Q: What is the target?

A: It is a Knr4/Smi1-like domain-containing protein from Paenibacillus, possibly just one domain of it. The binder is a 77-residue minibinder.

Q: Here are the starting sequences.

Target: MWRIDHENKYKPLDLNIVGEVETTLGYKLPKSYIELLGIQNGGELQKNVIHCEKKTGTKSVCTGRFYPLEKVAINFQEHINIIEEQLAFSDHNRDIYQSYKMILPISVENHGYVCLDYRNSLTDPSVVYFYDEDLVDYYIASSFDDFLKKLFSLDLM

Binder: SKLKFEDFNPAQQEMVLEAREILDEHKDEAKVSPEIFLKNLKEAFLDLFAKYAGKLTNEDFDDFTEFQRREVREVLQ

The two are predicted to dock like this:
């Protein structure tokens, strides 16, 4: 499932911190997401491409590098700070991003993030792709289990 | 691996022909920087994959990618 990261210095997943991370976030993490991090606590997937959707059409995106669990809450706060700075600077449409504190990034590549979307449930998130240059999100999957089933490969080397 | 153009369904074949046009457009970049070539090619192929979403299965895309590795290596040599 994971690309083996021989130089990856992420600590093995400490199951004791899952509850602490959930308490800090105010959200429940999907079981399949925790199980995936239990195999390797962060890095890149072998199948790392997925389709995402908006009313205007379909986009193909790379899932990037998943954060180790112990970095998720800290990275989320930094992500929020960056969005709030952009909104203050660009005079951007707030209706589009009033819920950004409910969209939890779990991976990144350049300006794109795979996120757990808690806008409809604090316990059973869907999965979206967030692109920070346009401050928009695209639907990926109804659950993290469904997200994993939709992955495919673009490894040209 | 024994994937050939003739083994693909018509939609995959159309996708391969489009991919060859993309490779040709970017081949001079490969002479300057393989890294830049691969980055630009990946971006173009993501757009190509989106065009064929709903027309091909994930297995069809995985087979396409396996085939494309050979053509990409030929450009890089």
């Amino acid at each position: 499932m994971w690309r083996i990261d021989h130089e990856n210095k992420y600590k093995p997943l400490d199951l004791n911190i899952v509850g602490e991370v959930e308490t800090t976030l105010g959200y429940k993490l999907p079981k399949s997401y925790i199980e995936l991090l239990g195999i390797q606590n962060g890095g890149e997937l072998q199948k790392n491409v997925i389709h995402c959707e908006k009313k205007t059409g379909t986009k193909s995106v790379c899932t990037g590098r998943f954060y180790p669990l112990e970095k998720v809450a800290i990275n989320f706060q930094e992500h929020i700070n960056i969005i709030e700075e952009q909104l203050a600077f660009s005079d951007h449409n707030r209706d589009i991003y009033q819920s950004y504190k409910m969209i939890l990034p779990i991976s990144v590549e350049n300006h794109g993030y795979v996120c757990l979307d808690y806008r409809n449930s604090l316990t059973d998130p869907s999965v979206v792709y967030f692109y920070d240059e346009d401050l928009v999100d695209y639907y990926i999957a109804s659950s993290f289990d469904d997200f994993l089933k939709k992955l495919f490969s673009l490894d040209l080397m | 691996s024994k994937l050939k153009f003739e083994d693909f369904n018509p939609a995959q074949q159309e996708m391969v022909l489009e991919a060859r046009e993309i490779l040709d457009e970017h081949k001079d970049e490969a002479k300057v920087s393989p890294e830049i070539f691969l980055k630009n090619l990946k971006e173009a192929f993501l757009d190509l994959f989106a065009k064929y979403a709903g027309k091909l299965t994930n297995e069809d895309f995985d087979d396409f990618t396996e085939f494309q590795r050979r053509e990409v290596r030929e450009v890089l040599q």

Where do they meet?

A: The binder's second and third helices lie against the target's tail, including Phe152, Leu154, Leu156 and Met157, and against strands carrying His51 and Thr58 through Cys62. All structures and binding outcomes here are computed from models of the pair, not measured.

Q: The first round swaps the binder's leucine 41 to alanine, leucine 46 to valine and alanine 53 to isoleucine. What happens?

A: Predicted affinity falls sharply, and the model cannot place the binder reliably. These second-helix positions originally rest on the target: Leu41 on Leu156, Leu46 on Ser60 through Cys62 and Leu154, and Ala53 on His51 and Thr58. Shorter leucine replacements may leave gaps while isoleucine crowds its neighbours, but the effects cannot be separated.

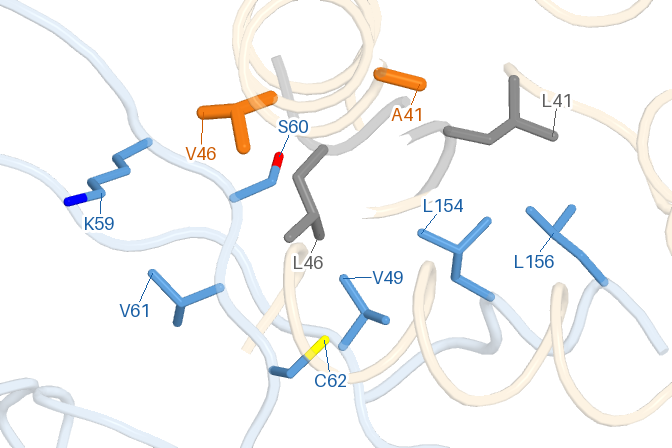
Leucine 46 to valine and leucine 41 to alanine, overlaid on the earlier pose near target Ser60, Leu154 and Leu156, with old side chains gray, new ones orange and target residues blue. Throughout, dashed lines are the polar contacts of just the one model drawn; a bond that most other predictions lack is treated as absent in the text.

Q: What about alanine 11 to valine?

A: Predicted affinity is essentially unchanged. Neither residue makes steady target contact from this spot on the first helix, so the starting design stays.

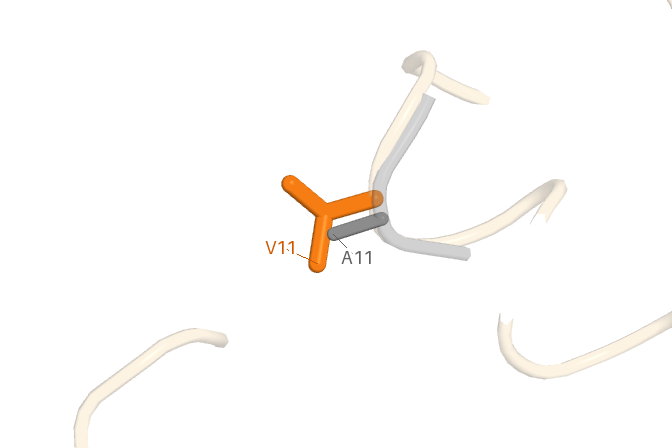
Alanine 11 to valine, with no target residue near enough to draw.

Q: And alanine 53 to methionine?

A: The modelled interaction gets much weaker. Alanine nestles against the target's His51 and Thr58, whereas methionine only grazes His51, although binder Leu46 gains contact with target Val49. The space probably suits a very small side chain.

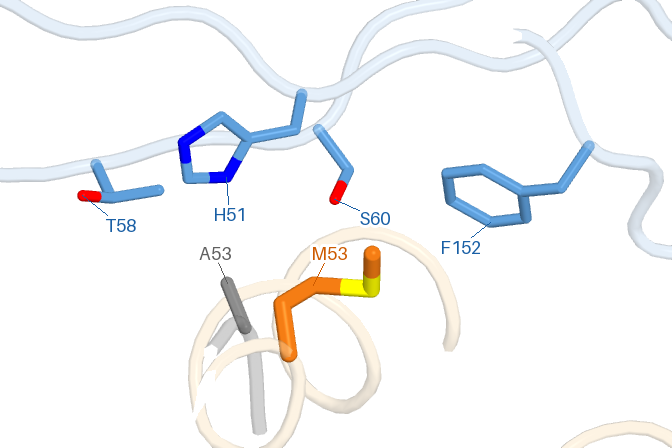
Alanine 53 to methionine beside target His51 and Thr58.

Q: What does phenylalanine 49 to valine do?

A: Predicted affinity rises, making this the best design so far. On the second helix, valine keeps the ring's contacts with target Phe152 and Leu154 and adds His51. Binder Lys42 gains target Leu154 but loses its salt bridge to Glu109, and binder Arg69 and Val72 lose some packing. A compact hydrophobic group may let the helix settle more comfortably.

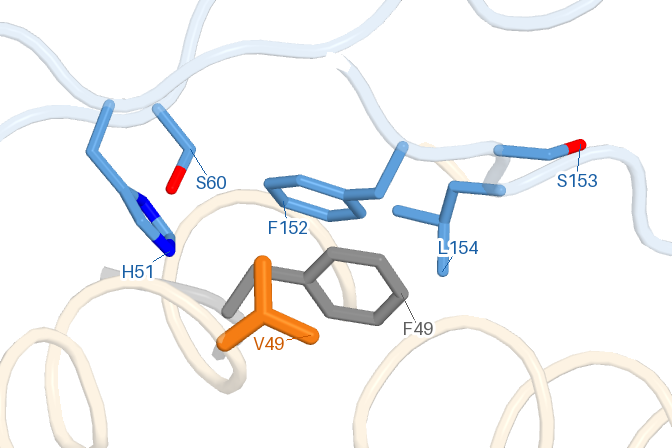
Phenylalanine 49 to valine among target His51, Phe152 and Leu154.

Q: With Val49 carried forward, how do methionine 15 to leucine, threonine 65 to serine and arginine 69 to lysine fare?

A: The binder is far less likely to bind, by the model, and has no dependable pose. Met15 has no steady target contact, but third-helix Thr65 and Arg69 hydrogen-bond to the target backbone at Ser153 and Asp155 and pack along the tail. Serine lacks threonine's methyl and lysine offers fewer hydrogen-bonding options, so this grip may loosen.

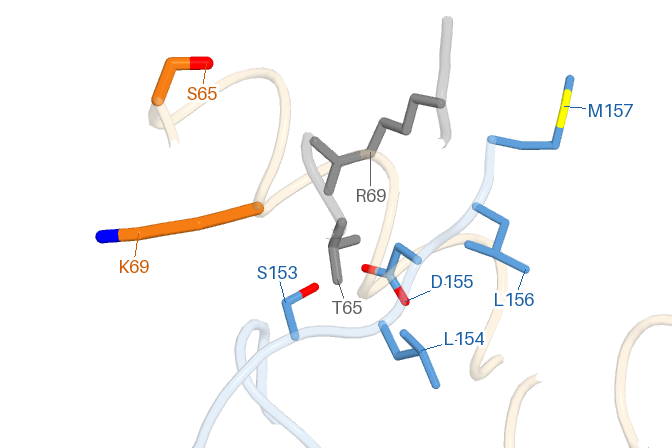
Threonine 65 to serine and arginine 69 to lysine, overlaid on the earlier pose along target Ser153 through Met157.

Q: What of lysine 42 to isoleucine, alanine 53 to threonine and arginine 69 to valine?

A: Predicted affinity drops steeply, leaving the binding arrangement uncertain. Before the swaps, Lys42 leans on target Leu154, Ala53 on His51 and Thr58, and Arg69 bonds to Asp155. Valine's side chain cannot make that bond, and threonine may be too bulky, though no single swap can be blamed.

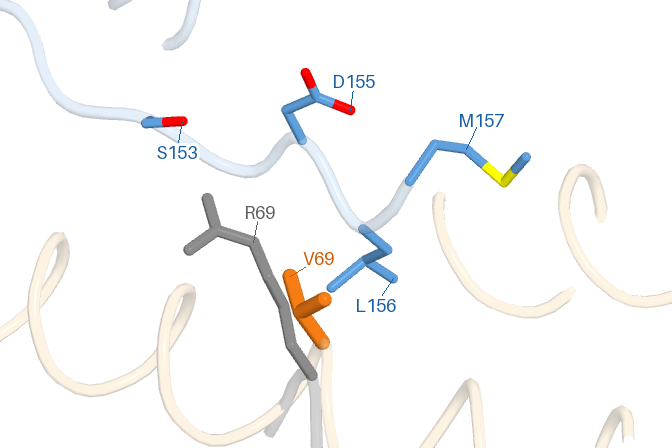
Arginine 69 to valine near target Asp155, Leu156 and Met157.

Q: And leucine 46 to alanine, alanine 50 to leucine and phenylalanine 61 to glutamate?

A: The modelled interaction weakens greatly, with no trustworthy placement. Leu46 and Ala50 normally lie against the target strand and share backbone hydrogen bonds with Ser60, while third-helix Phe61 covers His51 and Phe152. The swaps plausibly open a cavity, crowd the strand and put charge against an aromatic patch.

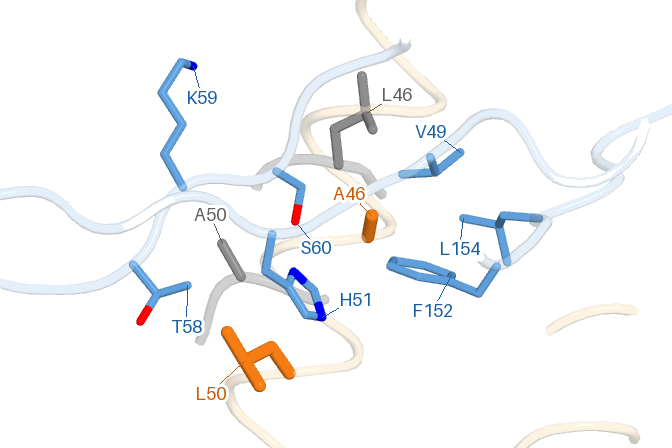
Leucine 46 to alanine and alanine 50 to leucine near target Lys59, Ser60 and Leu154.

Q: How about alanine 53 to glutamate, phenylalanine 64 to histidine and arginine 73 to tryptophan?

A: Binding becomes much less likely, by the model, which finds no convincing complex. Third-helix Phe64 and Arg73 only brush target Leu154 and Met157 beforehand. Glutamate in Ala53's place by His51 and Thr58 is a plausible suspect, given the methionine result, but it is not isolated.

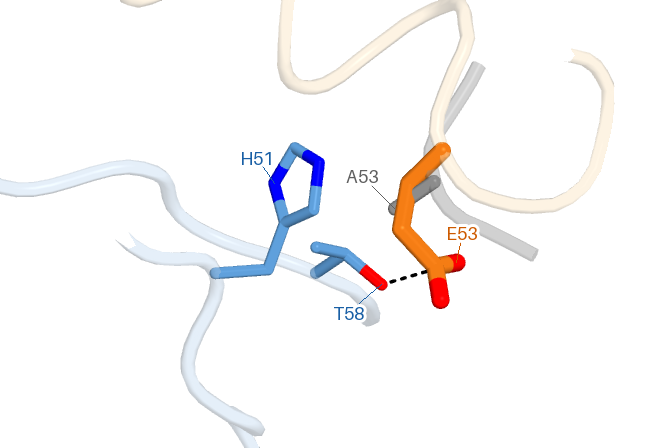
Alanine 53 to glutamate beside target His51 and Thr58.

Q: What follows from phenylalanine 45 to tyrosine, phenylalanine 64 to glutamine and arginine 69 to isoleucine?

A: Predicted affinity falls a long way, and the pose is unresolved. Tyrosine adds a polar hydroxyl where second-helix Phe45 meets target Leu154 and Leu156, glutamine replaces a ring at the interface's edge, and isoleucine cannot supply Arg69's bond to Asp155. Any could contribute.

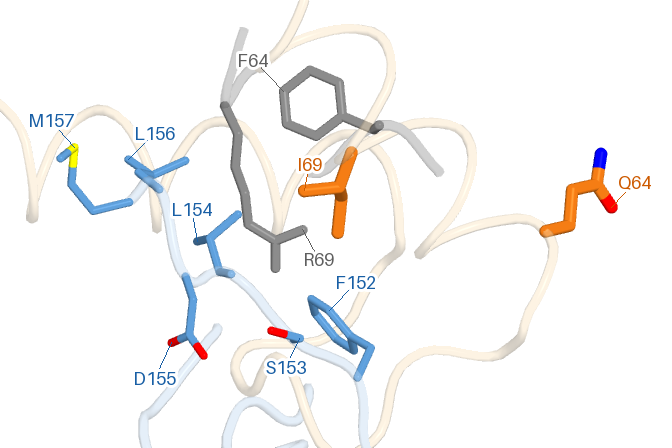
Arginine 69 to isoleucine and phenylalanine 64 to glutamine, overlaid on the earlier pose near target Leu154, Asp155 and Leu156.

Q: And leucine 41 to valine, phenylalanine 45 to valine and arginine 69 to alanine?

A: The modelled interaction gets weaker. Val41 hardly reaches target Leu156, though Val45 still meets Leu154 and Leu156. Ala69 keeps Leu156 but gives up Met157 and the Asp155 bond, and binder Lys42 and Val49 lose Leu154. Shrinking these side chains together seems to leave the tail poorly held.

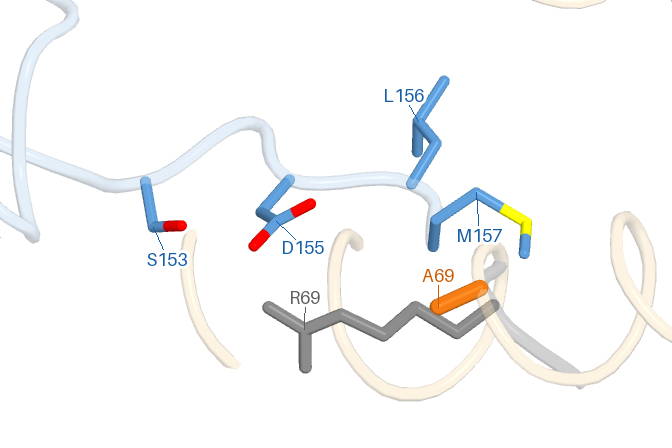
Arginine 69 to alanine near target Asp155, Leu156 and Met157.

Q: What about phenylalanine 45 to leucine, glycine 54 to lysine and asparagine 58 to proline?

A: Predicted affinity rises substantially, and this becomes the best design so far. Leu45 preserves the packing on target Leu154 and Leu156. Lys54, on the second helix, forms a salt bridge with target Glu53, where glycine had no steady contact. Pro58 still touches target Lys150 but loses asparagine's hydrogen bonds to the backbone of Lys149 and Lys150, and binder Val49 loses Leu154. The charge pair may help, as may proline stiffening the third helix's start, but the credit belongs to the combination.

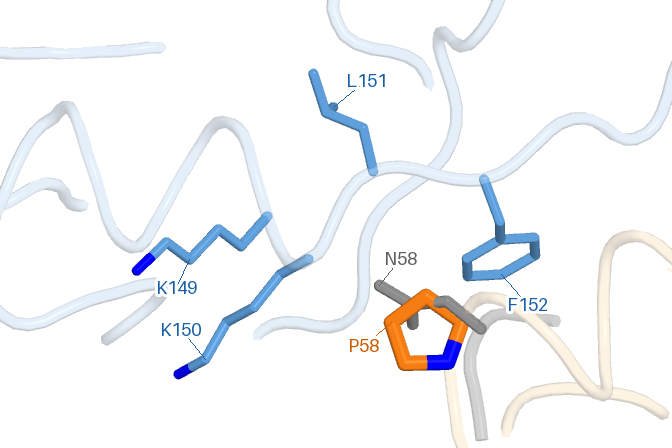
Asparagine 58 to proline beside target Lys149 and Lys150.

Q: Keeping the rest of that design, what does proline 58 to lysine do?

A: The binder is less likely to bind, by the model. Lysine adds packing on target Lys149 to that on Lys150, but brings its positive charge close to target Lys47. Repulsion, or the loss of proline's rigidity, probably outweighs the extra contact.

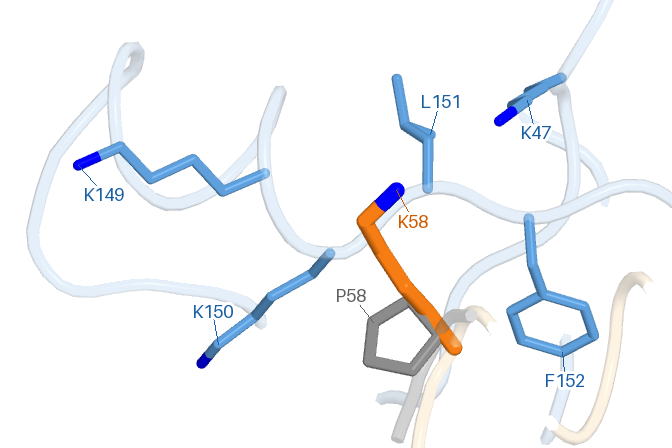
Proline 58 to lysine near target Lys47, Lys149 and Lys150.

Q: And leucine 76 to phenylalanine?

A: The modelled interaction holds about level. Either residue packs on target Met157 from the end of the third helix, and binder Phe64's added contact with Leu154 brings no clear benefit. Leucine stays.

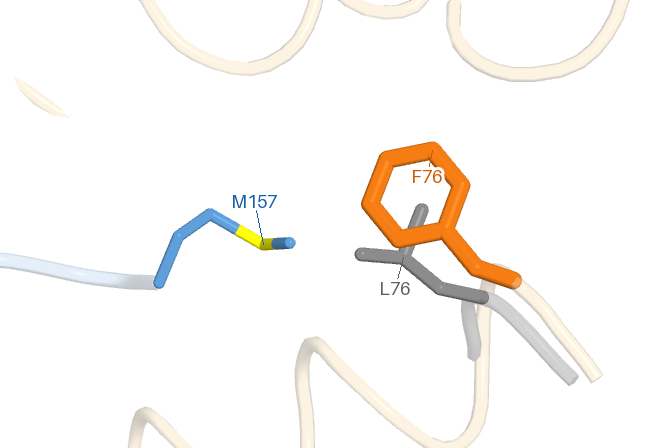
Leucine 76 to phenylalanine beside target Met157.

Q: How does phenylalanine 61 to leucine compare?

A: Predicted affinity hardly moves. Leucine covers the same target residues, His51 and Phe152, suggesting that hydrophobic bulk suffices without a ring. The best design so far keeps phenylalanine.

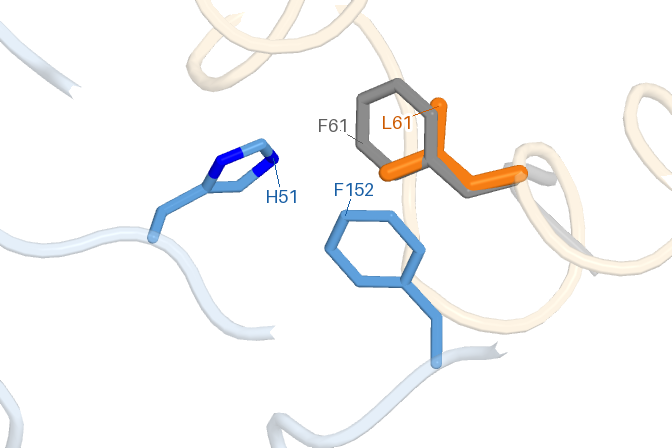
Phenylalanine 61 to leucine against target His51 and Phe152.

Q: What about leucine 38 to phenylalanine, phenylalanine 61 to tyrosine and valine 72 to isoleucine?

A: Predicted affinity falls. Second-helix Phe38 adds target Leu156 to its Met157 contact, Tyr61 keeps His51 and Phe152, and Ile72 packs on Leu156, which valine only skims. Binder Arg69 gains packing on Asp155, while Leu76 loses Met157. These contacts do not clearly explain the decline.

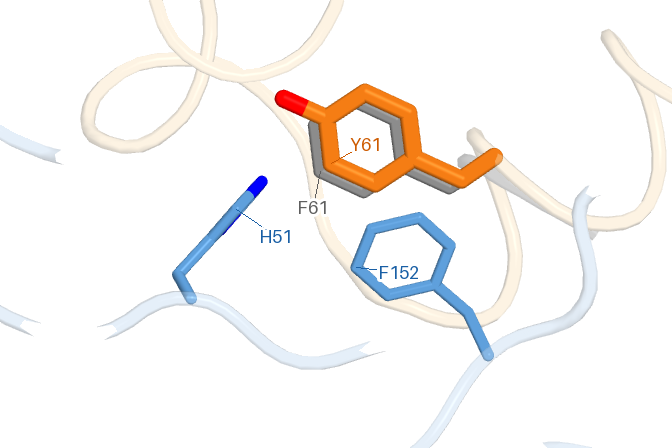
Phenylalanine 61 to tyrosine against target His51 and Phe152.

Q: And the binder's valine 49 to glutamine?

A: The modelled interaction becomes far weaker. Both residues touch target Phe152, so the difference probably lies in chemistry: a polar amide is costly to bury against a hydrophobic surface.

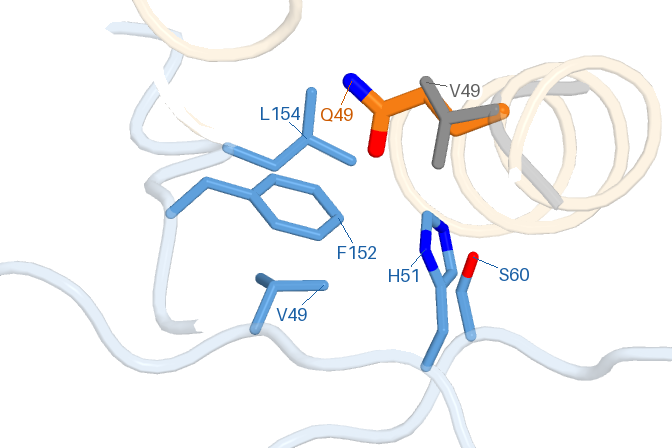
Valine 49 to glutamine near target His51, Phe152 and Leu154.

Q: What happens with leucine 46 to proline, alanine 53 to methionine and arginine 69 to tyrosine?

A: By the model, binding is much less likely, and no reliable pose emerges. Proline may kink the helix where Leu46 meets target Val49, Ser60 and Leu154. Methionine already fares poorly alone by His51 and Thr58, and tyrosine is unlikely to reproduce arginine's bond to Asp155.

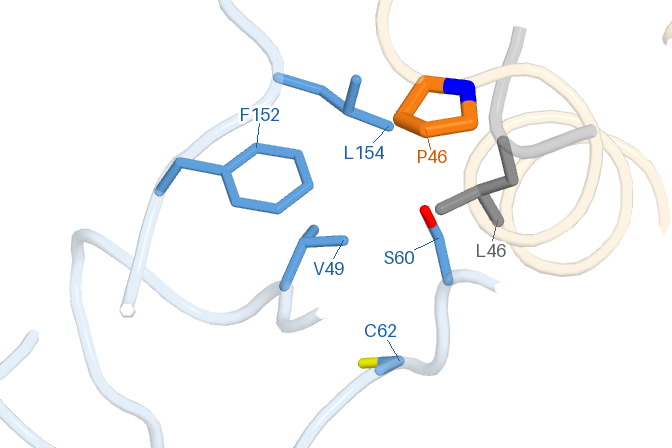
Leucine 46 to proline near target Val49, Ser60 and Leu154.

Q: Which design is best overall?

A: The one carrying Leu45, Val49, Lys54 and Pro58. Its predicted affinity is far above the starting design's, and its interface is modelled with confidence.

Final binder: SKLKFEDFNPAQQEMVLEAREILDEHKDEAKVSPEIFLKNLKEALLDLVAKYAKKLTPEDFDDFTEFQRREVREVLQ

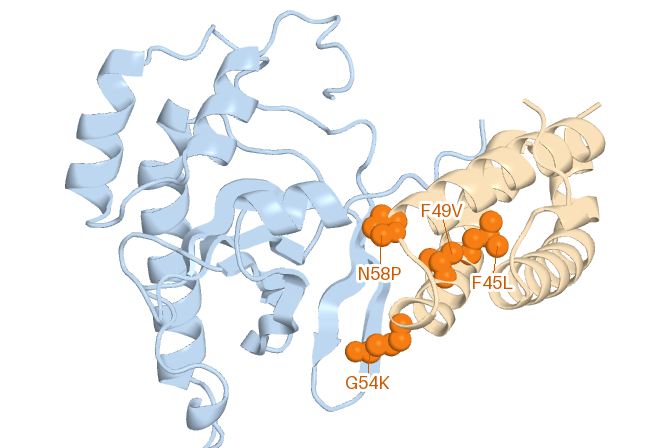
The final complex, with the target pale blue, the binder pale orange and side chains that differ from the start as orange spheres.

Q: What does this target want from a binder?

A: The predictions favor hydrophobic cover along its tail: binder Leu38 and Leu76 on Met157, Leu41 and Leu45 on Leu154 or Leu156, and compact Val49 with phenylalanine or leucine at 61 on Phe152. Against the target's strands, they favor Leu46 and small alanines at 50 and 53.

Polar contacts complete the interface. Binder Thr65 and Arg69 bond to the tail's backbone, Asp62 pairs with target Lys47, and Lys54 pairs with target Glu53. Lys54 is favored as part of a package with Leu45 and Pro58.

The clearest things to avoid, by the model, are a long side chain at binder position 53, a polar one at 49 and lysine at 58. Replacing Leu46 or Arg69 also looks risky, although those swaps always come with others.